# A minibinder for the Brassica glutaredoxin-dependent peroxiredoxin

Target: MEIFMVDFLAKYKKSSLDPTSNDVKTVTVSSLTAGKKTILFAVPGAFTPTCSQKHVPGFVSKAAELRSKGVDVIACVSVNDAFVMEAWRKDLGINDEVMLLSDGNGEFTGKLGVELDLRDKPVGLGVRSRRYAILAEDGVVKVLNLEEGGAFTNSSAEDMLKAL

Starting binder: EEEEEEELIVRVRGIARFSSGRELEVRMRKKVRVRKGDEEEVERLSRRYARRIRRIMRRLTEGVEDPEIEITVEVVPVN

Predicted starting complex, target first:
């Protein structure tokens, strides 16, 4: 078995100096993980309080320390479209510290089995991802720190530093 | 009055070991508030979380000849 992670297509937008370039880019999980040490974490949604105030900013603030321990890629996945994820990146002031990736159709989330079904809640969020953080080495998942629902107790940048 | 509540941490750890020597570790922890002494509720939560971890481990190991999977659950007071 070469890879434990399920291959999928993620979407993101990358800002460009060319004002006519506004294309949505597609990236595979294999391209983010093959031959690399990767942290892939997930949030229930862009622009939501814990995600915007704690989870993503925590990885941004620790990005240099994580890289000093050999991490090549730090990426956040959310069940949102790529346009929302790019607007969120701008709102948070992120450059290249953390990639913000769209799983807008929930393909990766569903294949991993980490759906957060909020359809029975009066908040208008539908089906999202549970919060988690993954450490992968050369496409192989070594650690998955999974949160119950949208809680934030074991999937922080500090928690991932302990796994390194 | 009714029973007071306590806060507990449920920690679930899953390890999959392959014949190649590779390992996969999945961890989940959850702070829960339960009625003091409600062992049945704690047991139900523990089983629910363990089932979730086992499901995720199966997804992550799909297509691999059956690894040895060990799941442990630990319940501790909040400190």
């Amino acid at each position: 078995m070469e890879i434990f992670m399920v291959d999928f297509l993620a979407k993101y937008k990358k800002s460009s100096l060319d004002p006519t370039s506004n294309d949505v880019k597609t990236v595979t999980v294999s391209s983010l993980t093959a031959g690399k040490k990767t942290i892939l974490f997930a949030v229930p949604g862009a622009f939501t309080p814990t995600c915007s105030q704690k989870h993503v900013p925590g990885f941004v603030s620790k990005a240099a320390e994580l890289r000093s321990k050999g991490v090549d890629v730090i990426a956040c996945v959310s069940v949102n479209d790529a346009f929302v994820m790019e607007a969120w990146r701008k709102d948070l002031g992120i450059n290249d510290e953390v990639m913000l990736l769209s799983d807008g159709n929930g393909e990766f989330t569903g294949k991993l089995g980490v759906e957060l079904d909020l359809r029975d809640k009066p908040v208008g969020l539908g089906v999202r991802s549970r919060r988690y953080a993954i450490l992968a080495e050369d496409g192989v998942v070594k650690v998955l720190n999974l949160e119950e629902g949208g809680a934030f107790t074991n999937s922080s940048a500090e928690d991932m530093l302990k796994a390194l | 009055e009714e029973e007071e509540e306590e806060e507990l941490i449920v920690r679930v750890r899953g390890i999959a070991r392959f014949s190649s020597g590779r390992e996969l570790e999945v961890r989940m922890r959850k702070k829960v508030r339960v009625r003091k002494g409600d062992e049945e509720e704690v047991e139900r939560l523990s089983r629910r979380y363990a089932r979730r971890i086992r499901r995720i481990m199966r997804r992550l190991t799909e297509g691999v000849e059956d690894p040895e999977i060990e799941i442990t659950v630990e319940v501790v007071p909040v400190n």

Every structure and effect described here is a computed prediction, plausible but untested by experiment.

## The binder's second strand

In the binder's second strand, Arg29 lies against the target's Thr153 and Asn154 and hydrogen-bonds with Thr153. Does Arg29Asn reduce binding? No, predicted binding holds. The shorter asparagine only grazes those residues and Leu146, so the arginine's contacts seem dispensable. The starting design remains the parent sequence, the best so far and the basis of each mutant.

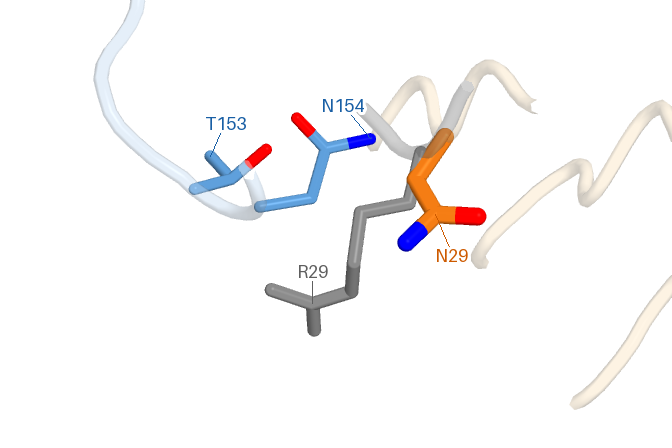
Arg29Asn beside the target's Thr153 and Asn154, with the old side chain gray, the new one orange and target residues blue. Each close-up shows one of several predicted models, with close polar atoms joined by dashes; a bond that most other predictions lack is treated as absent in the text.

Is binding preserved, improved or reduced when Arg29Tyr puts a ring at the same spot by Thr153? Preserved, by prediction. Tyrosine rests on the target's Asn154 without the hydrogen bonds to Thr153. The position appears tolerant, and the parent keeps arginine.

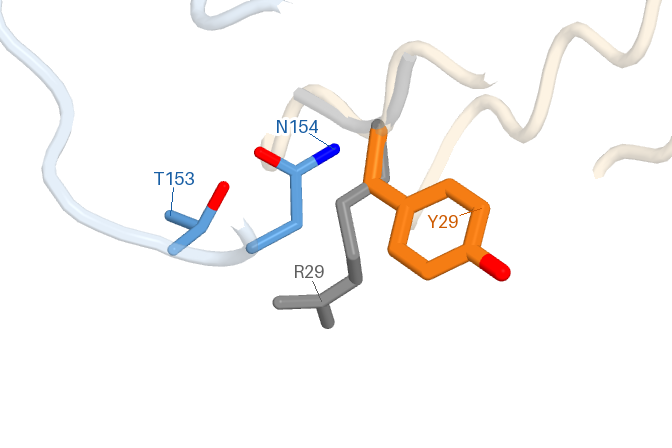
Arg29Tyr with the target's Thr153 and Asn154.

The binder's Leu24 touches the target's Val141, while Arg59, in the binder's helix, hydrogen-bonds to the backbone of Gly110 and Lys111. Is the Leu24Phe/Arg59Lys mutant worse than the parent sequence? No, their predicted binding is comparable. Phenylalanine meets the target's Ile3 and Lys142, and lysine keeps the bond to Gly110 while leaning on Gly113. One set of contacts may simply offset another, and neither replacement is kept.

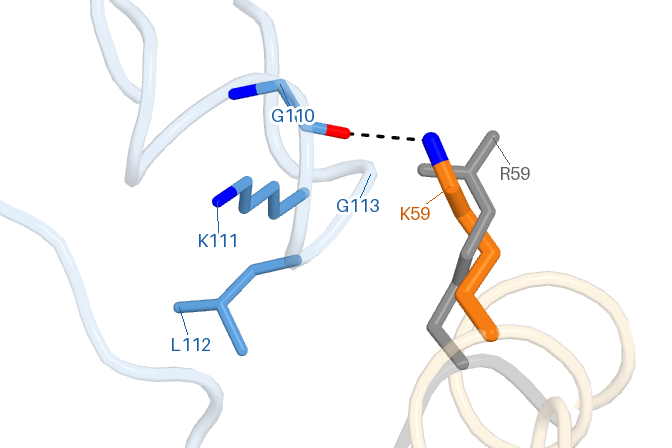
Arg59Lys with the target's Gly110, Lys111, Leu112 and Gly113.

The binder's Arg27 pairs its backbone with the target's Leu144 and Leu146, as neighbouring strands do in a sheet, and also hydrogen-bonds to Asn145. How does Arg27His change affinity? It is expected to stay about the same. Histidine loses the Asn145 bond but preserves the pairing, which probably matters more. Arginine stays.

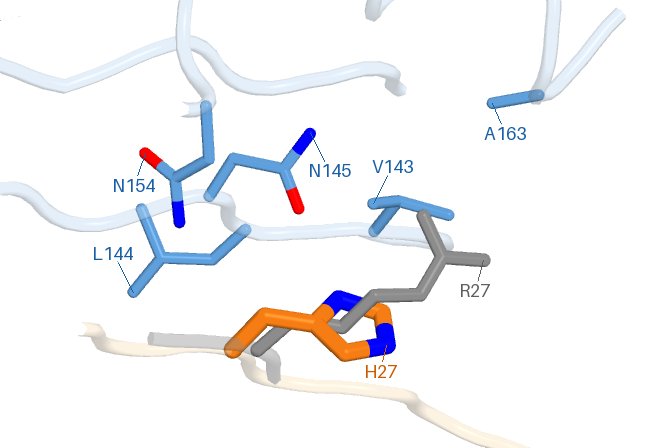
Arg27His with the target's Val143, Leu144, Asn145 and Asn154.

What's the verdict on Leu24Val, which shortens the side chain resting on the target's Val141? Favourable: predicted binding improves. Valine only brushes Val141 and Lys142, and the binder's Arg29 loses its backbone hydrogen bond to Thr153, so the contacts don't explain the gain. Valine's preference for strands may help. This mutant becomes the parent sequence.

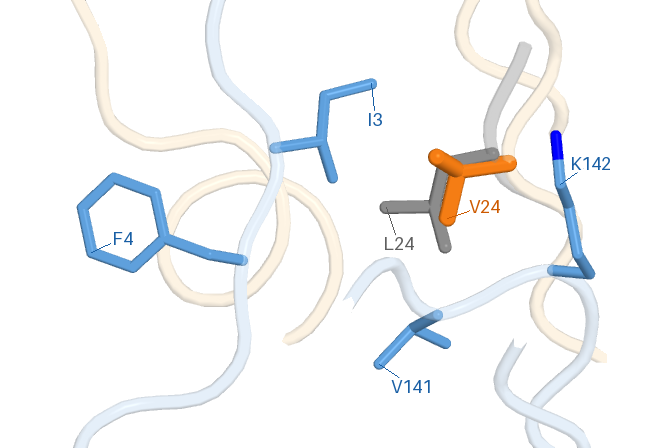
Leu24Val with the target's Ile3, Phe4, Val141 and Lys142.

Farther along, the binder's Lys30 lies against the target's Glu148. Does Lys30Asn weaken binding? No, it holds in the model. Asparagine still reaches Glu148, the binder's Arg48 forms a salt bridge with that glutamate, and Arg29 regains its backbone bond to Thr153. These may make up for the lost charge. The parent retains lysine.

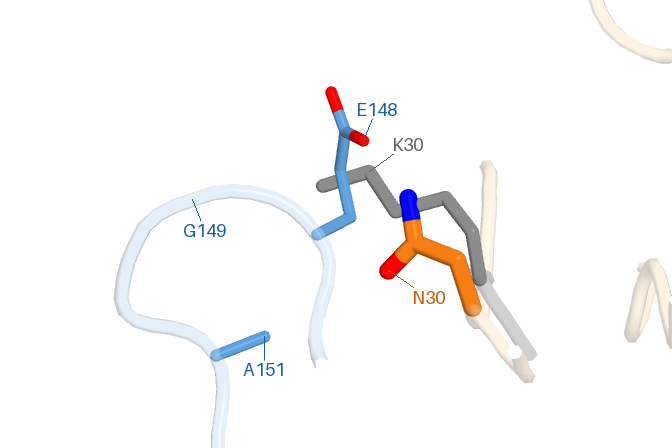
Lys30Asn with the target's Glu148, Gly149 and Ala151.

Is binding preserved, improved or reduced by Arg27Met, at the residue that pairs with the target's Leu144 and Leu146? Greatly reduced, the prediction says, and the binder can no longer be placed reliably. Methionine has the same backbone groups to offer, so the side chain evidently matters too. Since histidine is tolerated, polarity may be what counts. The parent is unchanged.

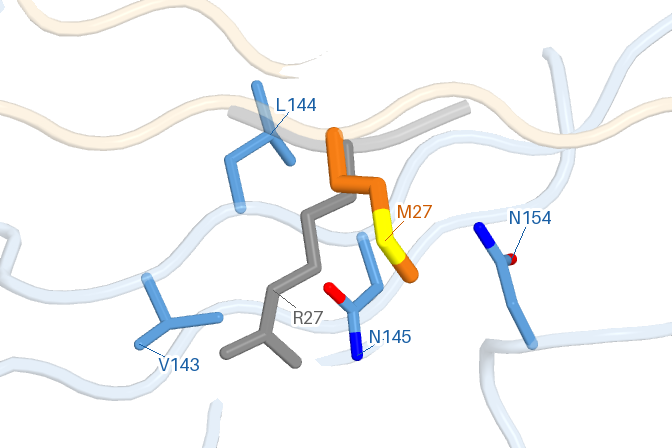
Arg27Met with the target's Val143, Leu144, Asn145 and Asn154.

## The loop, the helix and the adjoining strand

Gly63 and Glu65, in the loop after the binder's helix, have no lasting contact with the target. Is Gly63Tyr/Glu65Trp worse than the parent sequence? Yes, it is predicted to bind far worse and is set aside. Tyrosine reaches the target's Ile3 and Phe8, and tryptophan skims Met1, but in the helix Tyr49 leaves the target's Glu148 and Ile56 leaves Val114. The added bulk or the loss of a flexible glycine may unseat the helix, though neither replacement can be blamed individually.

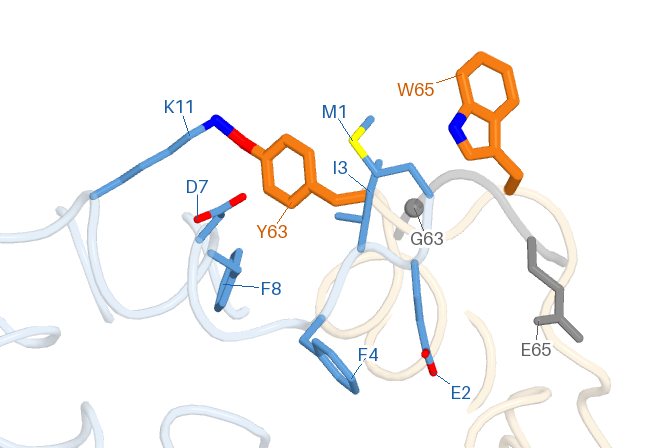
Gly63Tyr/Glu65Trp with the target's Met1, Ile3, Phe4 and Phe8.

Within the helix, Ile56 sits against the target's Val114. How does Ile56Met change affinity? It probably lowers it a great deal. Methionine contacts Leu144 instead, while the binder's Tyr49 and Leu60 lose the target's Glu148 and Val141, respectively. A longer, unbranched side chain seems to disturb how the helix settles on this hydrophobic patch. Isoleucine stays.

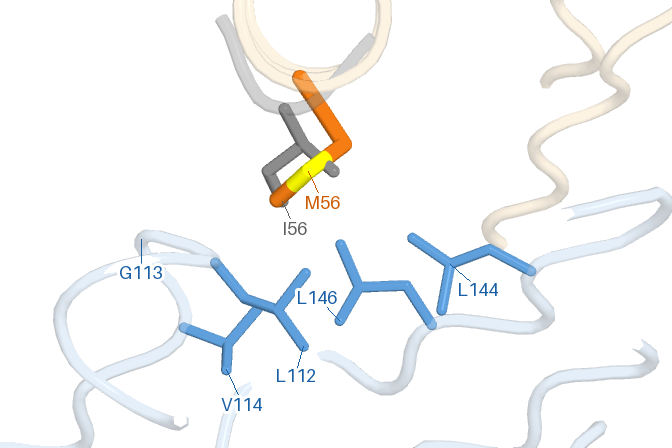
Ile56Met with the target's Leu112, Gly113, Val114, Leu144 and Leu146.

What's the verdict on Arg27Val, back where the binder's strand pairs with the target's Leu144 and Leu146? Unfavourable, with much weaker predicted binding and no dependable placement on the target. Valine usually suits strands, yet it fares like methionine, strengthening the inference that this position needs a polar side chain. It is not kept.

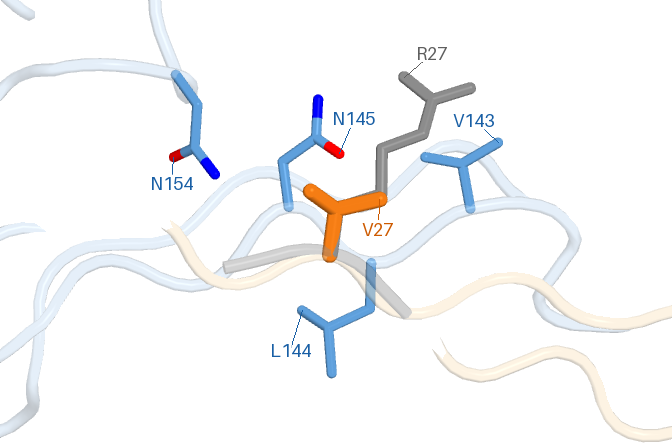
Arg27Val with the target's Val143, Leu144, Asn145 and Asn154.

The binder's Met28 touches the target's Leu146 and Glu148, and its Ile56 touches Val114. Does Met28Ile/Ile56Val reduce binding? No, it increases predicted binding, giving a new parent sequence. Ile28 stays on Leu146, while Val56 lightly touches Leu112, Gly113, Val114, Leu144 and Leu146. The binder's Arg27 gains contact with Val143 and a backbone hydrogen bond to Asn154, and Arg29 recovers its backbone bond to Thr153. Compact, branched side chains may let strand and helix settle together, but the credit belongs to the pair.

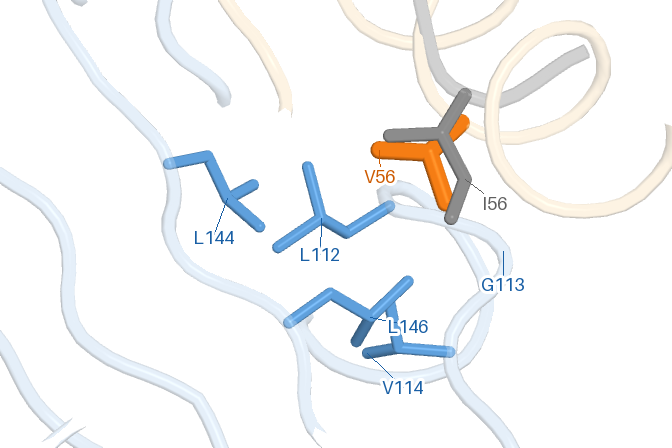
Ile56Val with the target's Leu112, Gly113, Val114, Leu144 and Leu146.

## Positions 30 and 31 and the periphery

Lys31, in the binder's second strand, makes no sustained contact with the target. Is binding preserved, improved or reduced following Lys31Pro? Improved, according to the model. Proline rests against the target's Thr153. It often disrupts strands, but here its ring supplies a small nonpolar contact and may hold the backbone in a useful shape. The parent sequence now includes Pro31.

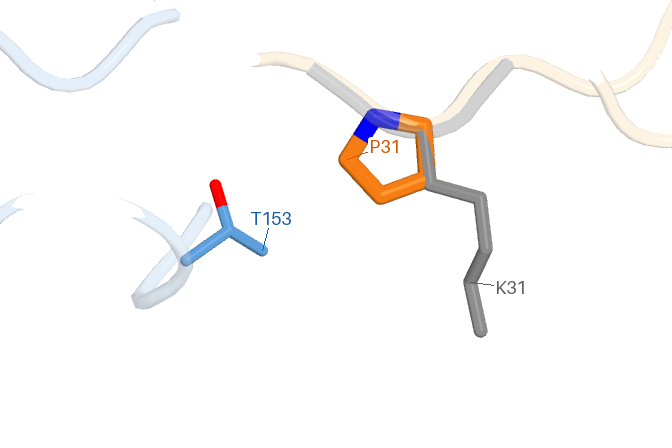
Lys31Pro with the target's Thr153.

The binder's Lys30 now touches both Glu148 and Ala151 of the target. Is the Lys30Asn mutant worse than this parent sequence? Yes, far worse in predicted binding, although the same replacement was neutral earlier. Asparagine keeps only Glu148, the binder shifts, and its Arg59 comes away from the target's Gly113. The intervening replacements, perhaps the neighbouring proline especially, seem to have made lysine's reach important. Lysine stays.

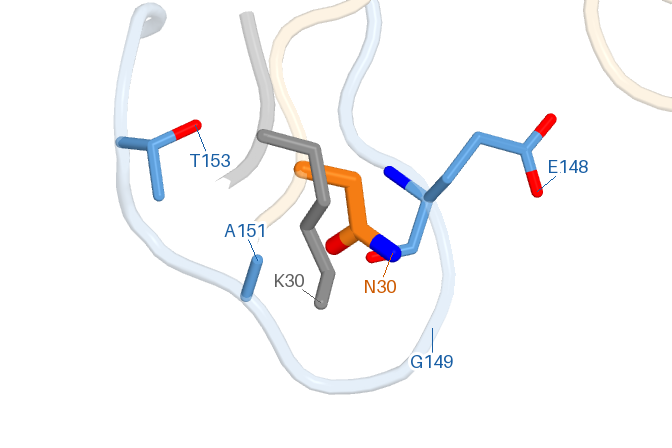
Lys30Asn with the target's Glu148, Gly149, Ala151 and Thr153.

Ile69, in the binder's third strand, has no regular contact with the target. How does Ile69Met change affinity? It probably leaves it unchanged. Methionine also stays clear of the target, and the fold presumably accepts either hydrophobic residue. The parent remains as it is.

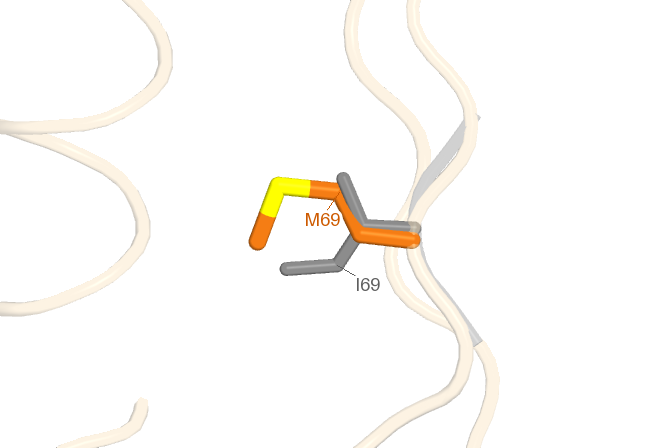
Ile69Met, with no target residue close enough to be drawn.

The binder's Glu65 just grazes the target's Met1, and Pro77, in the third strand, lies off the interface. What's the verdict on Glu65Lys/Pro77Leu? Neutral: predicted binding is about the same. Neither new residue engages the target, which likely explains why even a charge reversal goes unnoticed. Neither is carried forward.

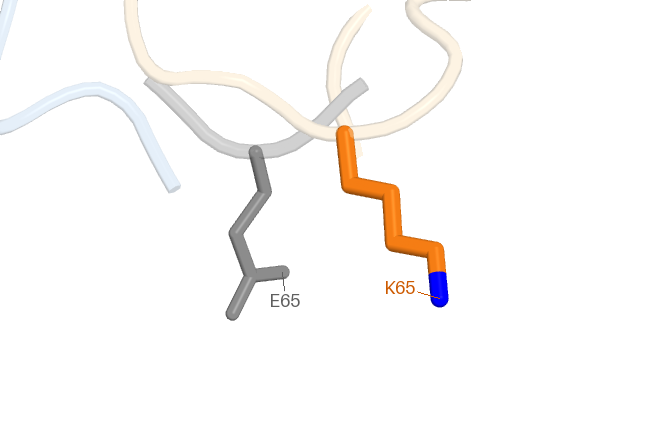
Glu65Lys, with the old binder laid onto the new pose and no target residue close enough to be drawn.

Does Lys30Asn/Pro77Leu, replacing the lysine on the target's Glu148 and Ala151 along with the outlying proline, reduce binding? Yes, the predicted loss is large. The binder shifts, and neither new residue holds a contact with the target. The binder's Arg29 loses its salt bridge with Asp159, and Arg59 leaves Gly113. Lys30Asn is the likely cause, since it is damaging alone in this parent, whereas Pro77Leu is tolerated alongside Glu65Lys. The parent sequence stands.

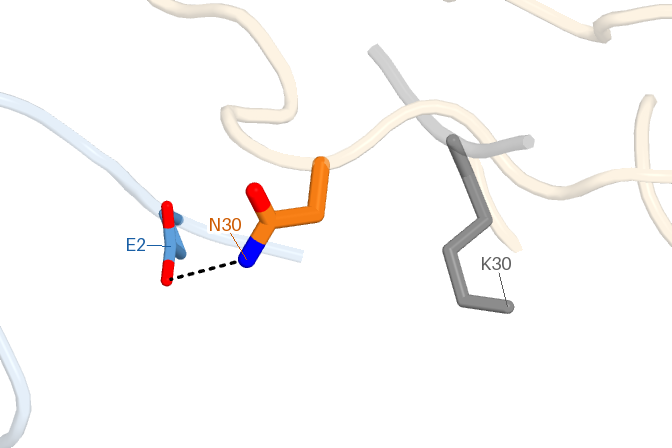
Lys30Asn, with the old binder laid onto the new pose and the target's Glu2 drawn.

## What the target asks of a binder

The best design carries Leu24Val/Met28Ile/Lys31Pro/Ile56Val. It is predicted to bind far better than the starting binder, with a confidently modelled interface.

Final binder: EEEEEEELIVRVRGIARFSSGREVEVRIRKPVRVRKGDEEEVERLSRRYARRIRRVMRRLTEGVEDPEIEITVEVVPVN

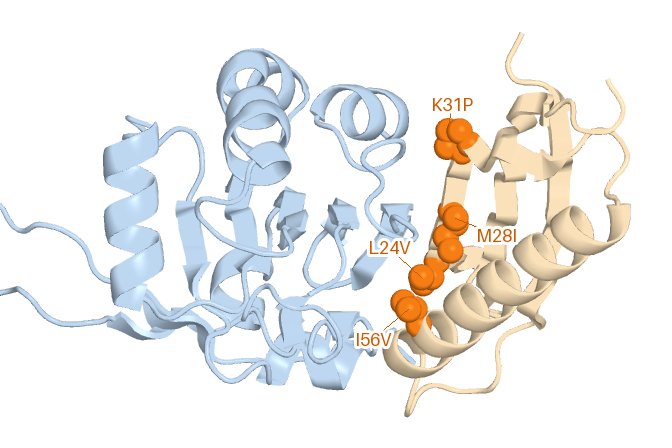
The final complex, with the target pale blue, the binder pale orange and side chains that differ from the start as orange spheres.

The predictions favour a binder strand that pairs, through Glu25 and Arg27, with the backbone of the target's Lys142, Leu144 and Leu146. Binder position 27 appears to need a polar residue such as arginine or histidine, while Val26 and Ile28 cover the target's leucines. Valine is preferred at 24 and proline at 31, with lysine at 30 reaching Glu148 and Ala151. Position 29 is permissive, at least in the starting binder.

On the binder's helix, the favoured arrangement has a compact, branched residue at 56 and Leu60 against the target's Leu112 and Val141. Arg52 and Arg55 form salt bridges with the target's Glu148 and Glu115, and Arg59 bonds to the backbone of Gly110 and Lys111, though none of these arginines is tested alone.

The predictions argue against methionine or valine at binder position 27, methionine at 56, large aromatics together at 63 and 65, and asparagine at 30 in the improved design. A replacement tolerated in one parent sequence can be costly in the next.